Single-residue swaps in a nanobody designed against a RelE/ParE family toxin

The starting design was a 114-residue nanobody set against a type II toxin-antitoxin system RelE/ParE family toxin from Thermodesulfobacteriota, possibly one domain of it. Its CDR3 ran along a target strand, while CDR1 and CDR2 lay against neighboring helices. All structures and outcomes here are model predictions that have not been checked by experiment.

Target sequence: MKKVIFYETMAGKSPVEDFLDSLSSKQAQKAAWVFCLIEELQIVPTKYLKKLVDTDDIWEVRIDFANDIFRFLGFFDGAELIILNHSCPKTILQ

Starting nanobody: QVQLVESGGGLVQVGGSLRLSCVVSGSIRTILLMGWYRQAPGKRREMVADIIGKSSINYAGSVKGRFTISRDNAKKTSYLQMNNVKPEDTGVYYCRLLASSSYWGQGTQVTVSS

Computed backbone of the complex, before any changes:
């Protein structure tokens, strides 16, 4: 079973956690559901988790809710998916 | 290091009540999800109840109206109040936390007897 980790700096700051804390109830539900799904499935559909081509094994967590598009970038360390940053790329369609 | 410890499991009669506790030790900042899952022998672990974000509470259909999840942020504790228990509620109950990472407790056994 995979484990999702939200990166935290030495100073104890985590832009990813701060972003997640700012979400509405419905957005938070979708985000939690996607992260839980990633941990539970051996093969995660690419609509939720995709390895980015031509990168040094960077993975993208993909969360779509209504008109909101959330993307998180991370990498695997063994079975641990370490989420480094987040974005809301309104202009990115794939 | 963050650890989750469940307690309050045991034997309970059909129609009875039981309260499970999950104490979080260690430092955490933001809690995205705090919840309870259960697993009966030979079955997949299933969600029972969770609190997502600040106040979004969800229940599995099989426990809705009978179980209540709550939390005490000062004590870093999650509770699962189990009322009117049924034989199908028998299983190992796991506390789950999604915060800086995904954490699971070791589990506490709940056995419903007639």
């Amino acid at each position: 079973m995979k484990k999702v980790i939200f990166y935290e700096t030495m100073a104890g700051k985590s832009p990813v956690e701060d972003f997640l804390d700012s979400l509405s109830s419905k957005q938070a539900q979708k985000a939690a559901w996607v992260f839980c799904l990633i941990e539970e499935l051996q093969i995660v559909p690419t609509k939720y988790l995709k390895k980015l081509v031509d990168t040094d094994d960077i993975w993208e967590v993909r969360i779509d809710f209504a008109n909101d598009i959330f993307r998180f970038l991370g990498f695997f360390d063994g079975a641990e998916l370490i989420i480094l940053n987040h974005s809301c790329p309104k202009t990115i369609l794939q | 290091q963050v650890q989750l410890v469940e307690s309050g499991g045991g034997l309970v009669q059909v129609g009875g009540s039981l309260r499970l506790s999950c104490v979080v030790s260690g430092s955490i900042r933001t809690i995205l999800l705090m919840g309870w899952y259960r697993q009966a022998p030979g079955k997949r672990r299933e969600m029972v109840a969770d609190i997502i974000g600040k106040s979004s509470i969800n229940y599995a259909g099989s426990v809705k109206g009978r179980f209540t999840i709550s939390r005490d942020n000062a004590k870093k504790t999650s509770y699962l109040q189990m009322n009117n228990v049924k034989p199908e509620d028998t299983g190992v109950y796991y506390c789950r936390l999604l915060a800086s990472s995904s954490y699971w407790g070791q589990g506490t056994q709940v056995t419903v007897s007639s």

Numbering is sequential along each chain, without an antibody scheme. In CDR3, Ser100 and Ser102 paired backbone to backbone with target Phe6 and Val4, and Arg96 formed salt bridges with target Glu39 and Glu40. In CDR1, Arg29 paired with target Asp18, while in CDR2, Ile52 and Ser56 met target Gln29. Each trial made one swap in the best nanobody so far, called the reference.

Trial 1 tested Leu32→Phe in CDR1, where the leucine packed against target Ala28, Ala32 and Phe35. The swap was predicted to be neutral and was not kept. The ring settled on target Leu20 and Ala28, and binder Ser100 gained a backbone hydrogen bond to target Glu17. Losses elsewhere, including the salt bridges to target Asp18 and Glu40, may have offset these contacts.

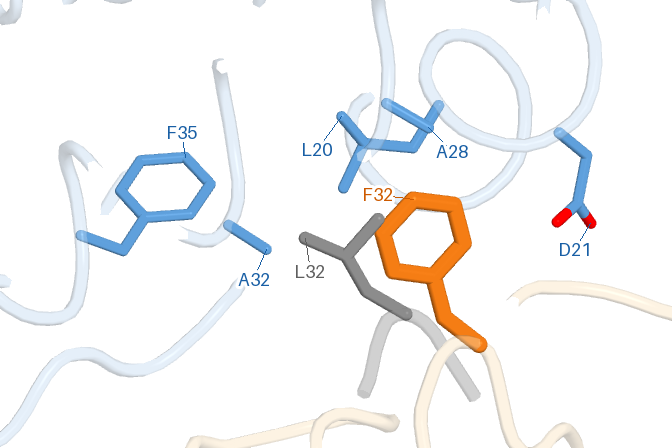
Leu32→Phe near target Leu20, Ala28, Ala32 and Phe35, with the old side chain gray, the new one orange and target residues blue. These views use one predicted model apiece and draw its polar contacts as dashes; the text follows the consensus of the predictions, so the two can differ.

Trial 2 made Thr30→Arg, replacing a CDR1 residue that rested on target Asp21. The variant underperformed in silico. It could not be placed reliably on the target, so contacts offered no explanation, although a positive charge would seem to suit this acidic area.

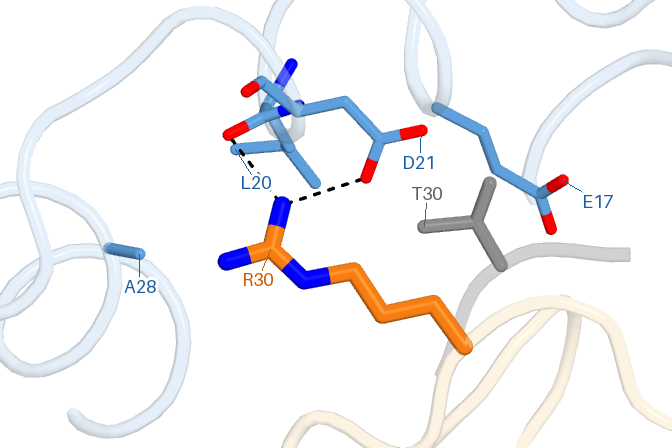
Thr30→Arg with target Glu17, Leu20, Asp21 and Ala28.

In trial 3, Ala99→Trp changed a CDR3 residue that only grazed target Phe6. Computed binding went down. No dependable binding mode emerged, perhaps because the indole was too bulky to sit beside the paired strands.

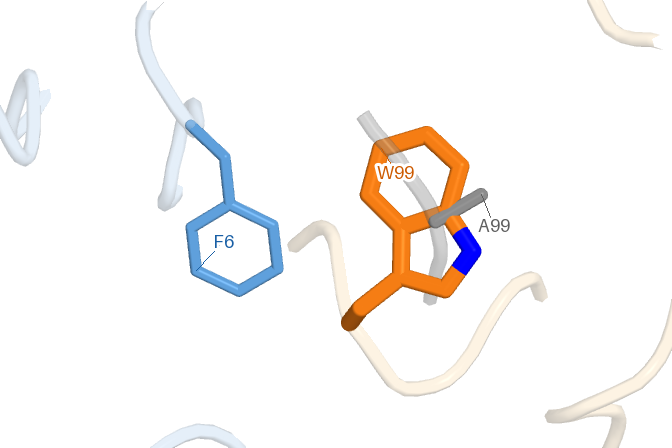
Ala99→Trp, overlaid on the reference pose, beside target Phe6.

Trial 4, Arg96→Pro, removed the side chain that packed on target Cys36 and paired with Glu39 and Glu40. This was predicted to be deleterious, and the complex became uncertain. Proline cannot form salt bridges and may also have distorted the base of CDR3.

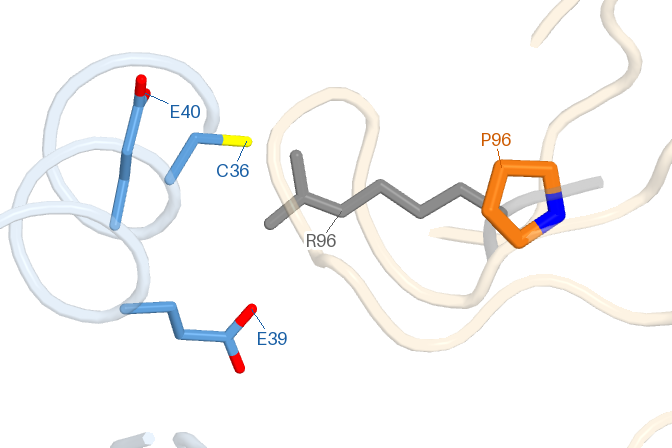
Arg96→Pro with target Cys36, Glu39 and Glu40.

Trial 5 examined Asn58→Leu at a CDR2 position in marginal contact with target Gln29. The result was a predicted loss, with no well-defined placement. A polar group may be preferred here, but so faint a contact explained little.

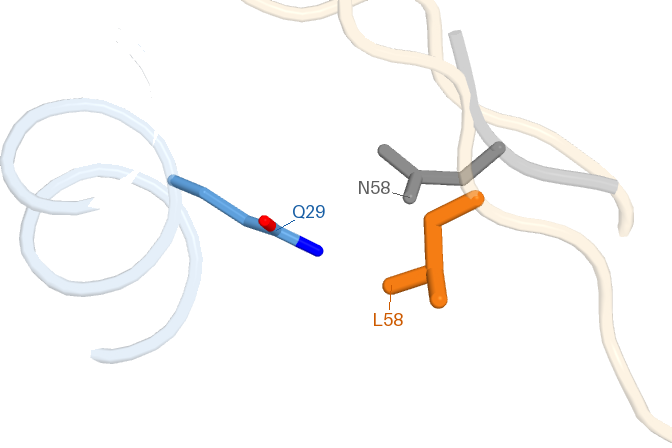
Asn58→Leu near target Gln29.

Trial 6 tried Ala99→Tyr on the alanine that brushed target Phe6. It underperformed the reference in silico and left the orientation unresolved. As with tryptophan, a shortage of room was a plausible cause.

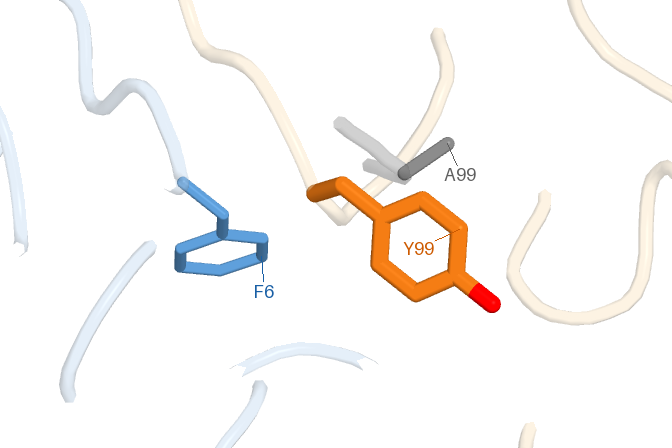
Ala99→Tyr, superimposed on the reference pose, near target Phe6.

In trial 7, Leu98→Ile altered a CDR3 side chain packed against target Phe6. Computed binding fell, and the model found no convincing arrangement. Isoleucine is similarly hydrophobic but branches closer to the backbone, suggesting that shape mattered here.

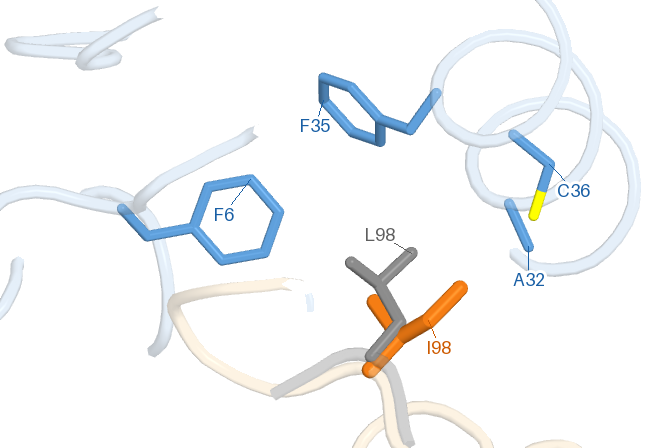
Leu98→Ile, overlaid on the reference pose, with target Phe6, Ala32, Phe35 and Cys36.

Trial 8 introduced Gly53→Arg in CDR2, where the glycine had no persistent target contact. The predicted gain was large, and the variant became the reference. Arg53 hydrogen-bonded to the backbone of target Leu20, Asp21 and Leu23 and packed on Asp21 and Ala28, though binder Ile52 left target Ala32. Carbonyls exposed at the end of a helix are good partners for a guanidinium group, which probably gave the nanobody a new anchor.

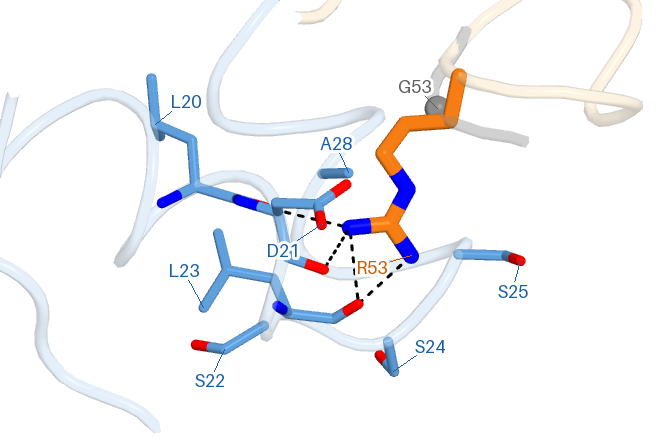
Gly53→Arg with the target stretch from Leu20 to Ser25, and Ala28.

Trial 9 put Arg96→Trp at the position contacting target Cys36, Glu39 and Glu40. Computed binding dropped sharply, and no trustworthy complex was obtained. Like proline, tryptophan offered no charge for the glutamates, and its bulk may have added to the cost.

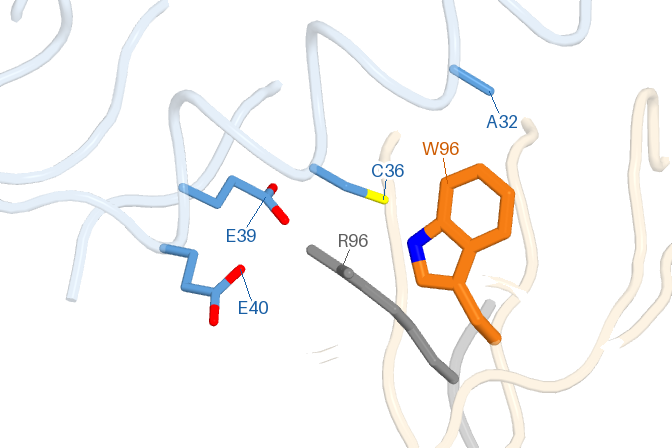
Arg96→Trp with target Ala32, Cys36, Glu39 and Glu40.

In trial 10, Ser100→Tyr changed the residue whose backbone bonded to that of target Phe6. The swap was predicted to be strongly deleterious. The variant had no secure placement, possibly because the large ring interfered with strand pairing.

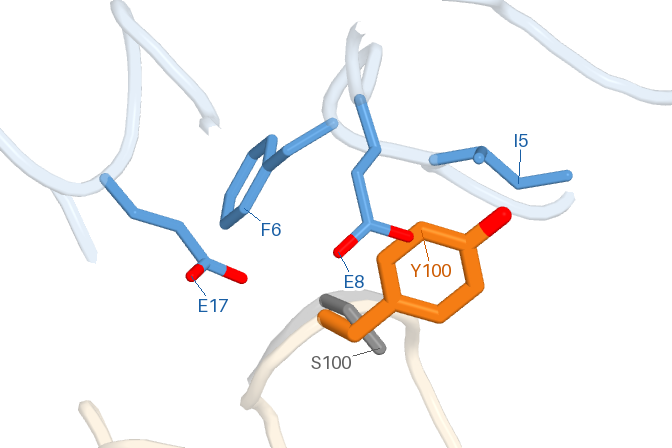
Ser100→Tyr near target Ile5, Phe6, Glu8 and Glu17.

Trial 11 tested Ala99→Arg, with the alanine now lightly touching target Phe6 and Glu17. A large predicted loss followed, and the binding mode was unclear. Taken with the tryptophan and tyrosine results, this suggested that large side chains fit poorly here, even with an opposite charge nearby.

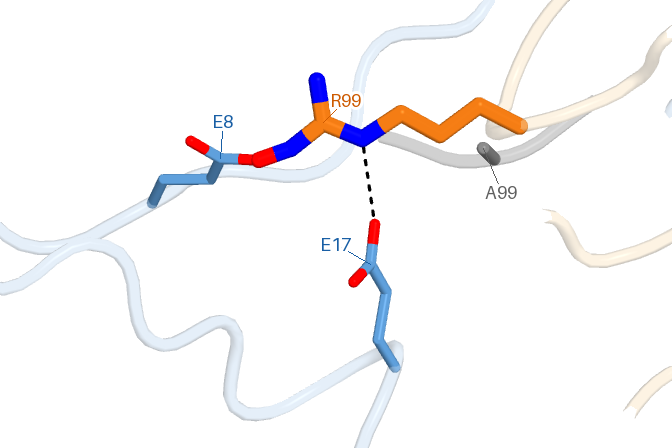
Ala99→Arg with target Glu8 and Glu17.

Trial 12 made Ser100→Asn at the backbone link to target Phe6. The variant outperformed the reference in silico and replaced it. The link survived, while binder Leu98 gained packing on target Phe35 and framework Trp104 on target Met1. Asparagine made no new contact itself, so this compact polar residue may have helped CDR3 settle in a way tyrosine could not.

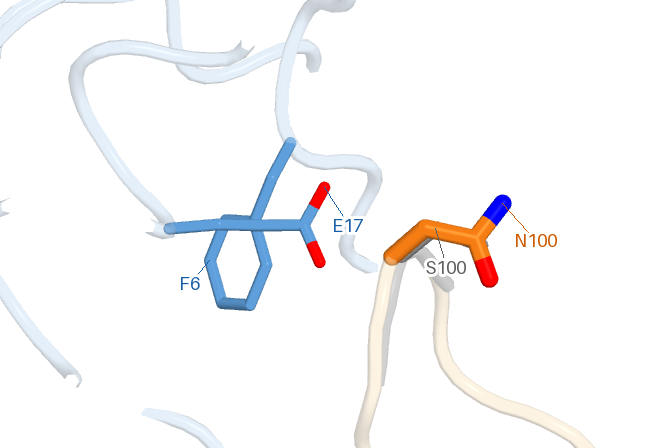
Ser100→Asn beside target Phe6 and Glu17.

Trial 13 applied Leu32→Phe to the current reference, in which the leucine packed on target Ala32. Computed binding went down steeply. The ring again lay on target Leu20 and Ala28. Binder Arg29 traded target Asp18 for Glu8, and framework Tyr37 and Arg44 reached target Cys36 and Glu40, but binder Leu33 and Leu98 lost their packing on target Ala32 and Phe35. Arg53 now used Leu20 and Ala28 of the target too, so crowding could explain why a once neutral swap became costly.

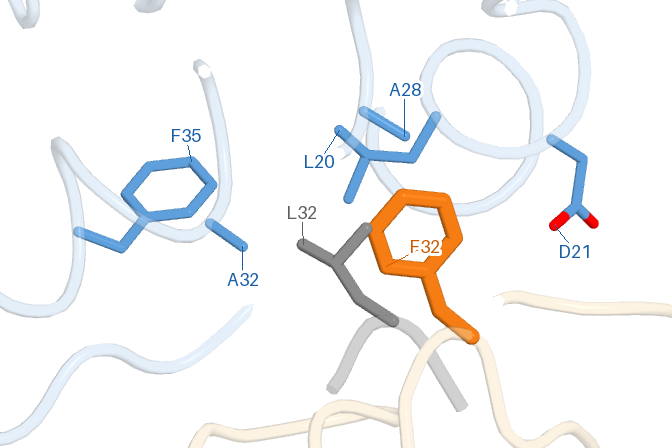
Leu32→Phe with target Leu20, Asp21, Ala28, Ala32 and Phe35.

Trial 14 revisited Thr30→Arg, with the threonine still resting on target Asp21. This time it was predicted to be beneficial, and it was carried forward. Arg30 packed on target Glu17 and formed salt bridges with Asp18 and Asp21. Binder Arg29 moved from target Asp18 to Glu8, and binder Leu98 lost target Phe6. The swaps adopted since trial 2 may have steadied the nanobody enough to exploit this acidic patch, though neither could be credited alone.

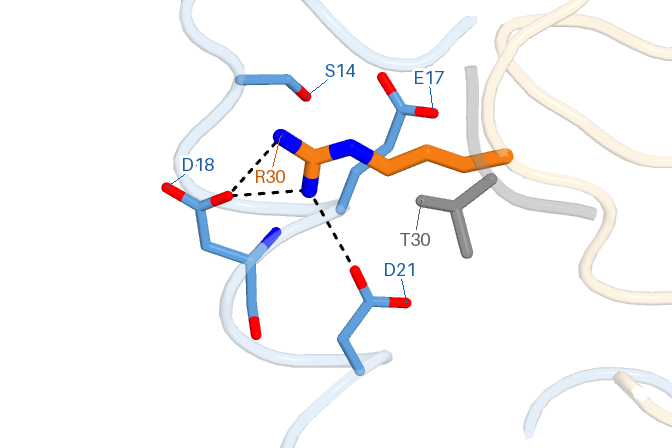
Thr30→Arg with target Ser14, Glu17, Asp18 and Asp21.

In trial 15, Ser102→Asp replaced a serine that paired with the backbone of target Val4 and hydrogen-bonded to Glu39. The variant underperformed badly in silico and could not be positioned with confidence. A carboxylate next to that glutamate would probably turn a hydrogen bond into repulsion.

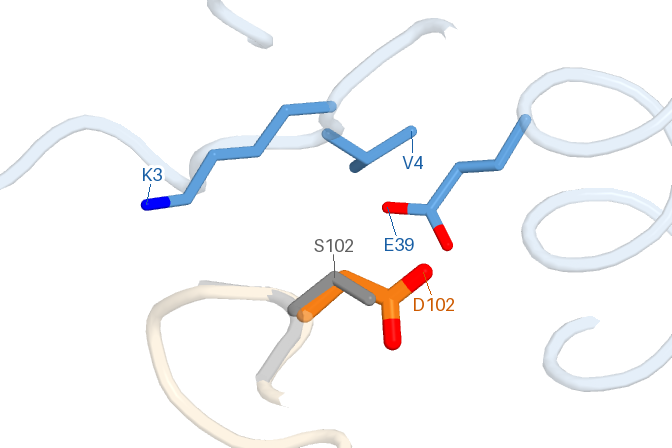
Ser102→Asp, laid over the reference pose, near target Lys3, Val4 and Glu39.

Trial 16 tested Arg96→Leu at the contact with target Cys36, Glu39 and Glu40. Computed binding declined. Leu96 made no lasting contact, and the interface shifted: binder Leu32 moved onto target Glu17, Leu20 and Asp21, binder Leu32 and Leu33 both left target Ala32, and Arg53 left target Ala28. Every replacement tried for Arg96 was uncharged, which pointed to the lost salt bridges as the common cause.

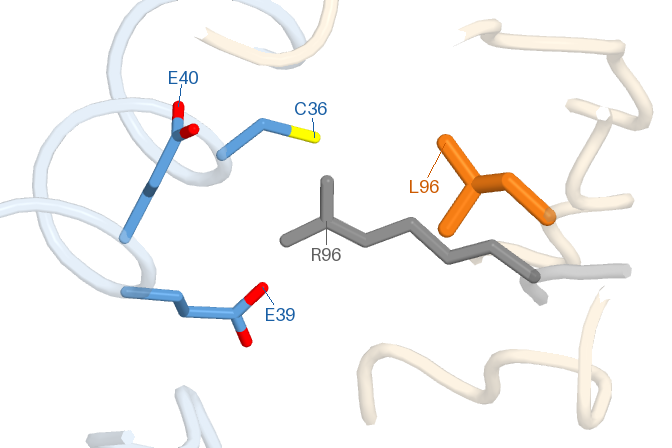
Arg96→Leu facing target Cys36, Glu39 and Glu40.

Trial 17 introduced Ser56→Asn in CDR2, where the serine hydrogen-bonded to target Gln29. It produced a predicted gain and became the reference. Asn56 kept that bond and added others to the backbone and side chain of target Ser25. The slightly longer amide, both donor and acceptor, apparently spanned these polar partners well.

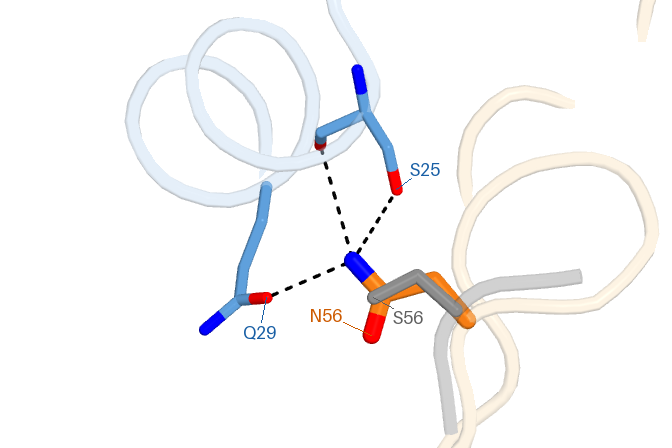
Ser56→Asn with target Ser25 and Gln29.

In trial 18, Asn56→Lys replaced the amide bonded to target Ser25 and Gln29. This was predicted to be highly deleterious, and no stable placement was found. Lysine is longer and cannot accept hydrogen bonds, and its charge may have been unwelcome near target Lys26.

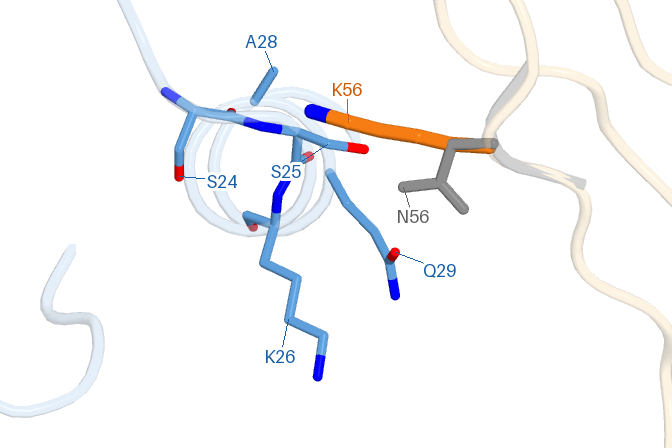
Asn56→Lys, overlaid on the reference pose, with target Ser24, Ser25, Lys26, Ala28 and Gln29.

Trial 19 made Arg30→Thr, removing the arginine that engaged target Glu17, Asp18 and Asp21. The predicted loss was large. Threonine merely packed on target Asp21, and binder Arg53 lost a hydrogen bond it had acquired to the backbone of target Ser24. The reversal supported the inference that, in this background, Arg30's salt bridges helped hold the interface.

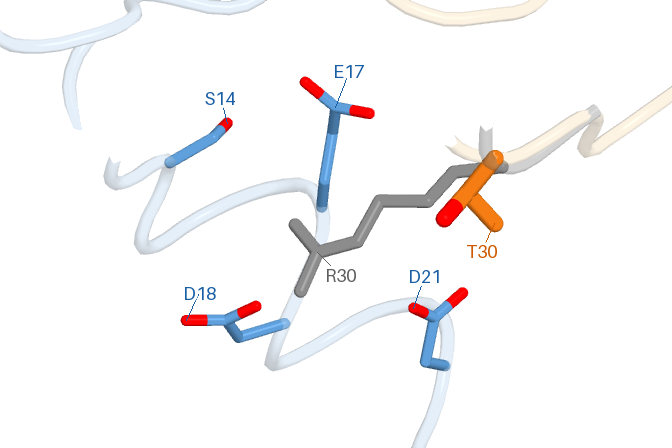
Arg30→Thr with target Ser14, Glu17, Asp18 and Asp21.

The best design was that of trial 17, carrying Thr30→Arg + Gly53→Arg + Ser56→Asn + Ser100→Asn. It outperformed the start by a wide margin in silico, with a confidently predicted interface that also included binder Asp50 and Asn58 against target Trp33.

Final nanobody: QVQLVESGGGLVQVGGSLRLSCVVSGSIRRILLMGWYRQAPGKRREMVADIIRKSNINYAGSVKGRFTISRDNAKKTSYLQMNNVKPEDTGVYYCRLLANSSYWGQGTQVTVSS

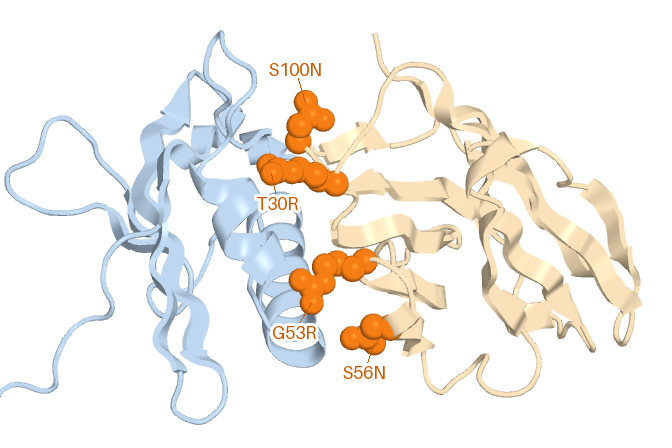
The whole final complex, with the target pale blue, the nanobody pale orange and the changed side chains as orange spheres.

For this target, the predictions favor arginines at three binder positions: 53 against the backbone from target Leu20 to Ser24, 96 against target Glu39 and Glu40, and 30 against target Asp18 and Asp21, the last only once positions 53 and 100 had been changed. They also favor a short amide at binder position 56 for target Ser25 and Gln29. CDR3 fared best paired with target Val4 and Phe6 through compact residues, namely Ala99, Asn100 and Ser102, with leucines retained at binder positions 32 and 98.

The predictions argue against bulky side chains at binder positions 99 and 100, an acid at 102, lysine at 56, leucine at 58, isoleucine at 98 and loss of the charge at 96. Phenylalanine at binder position 32 was at best neutral and became strongly unfavorable in the design carrying Arg53 and Asn100.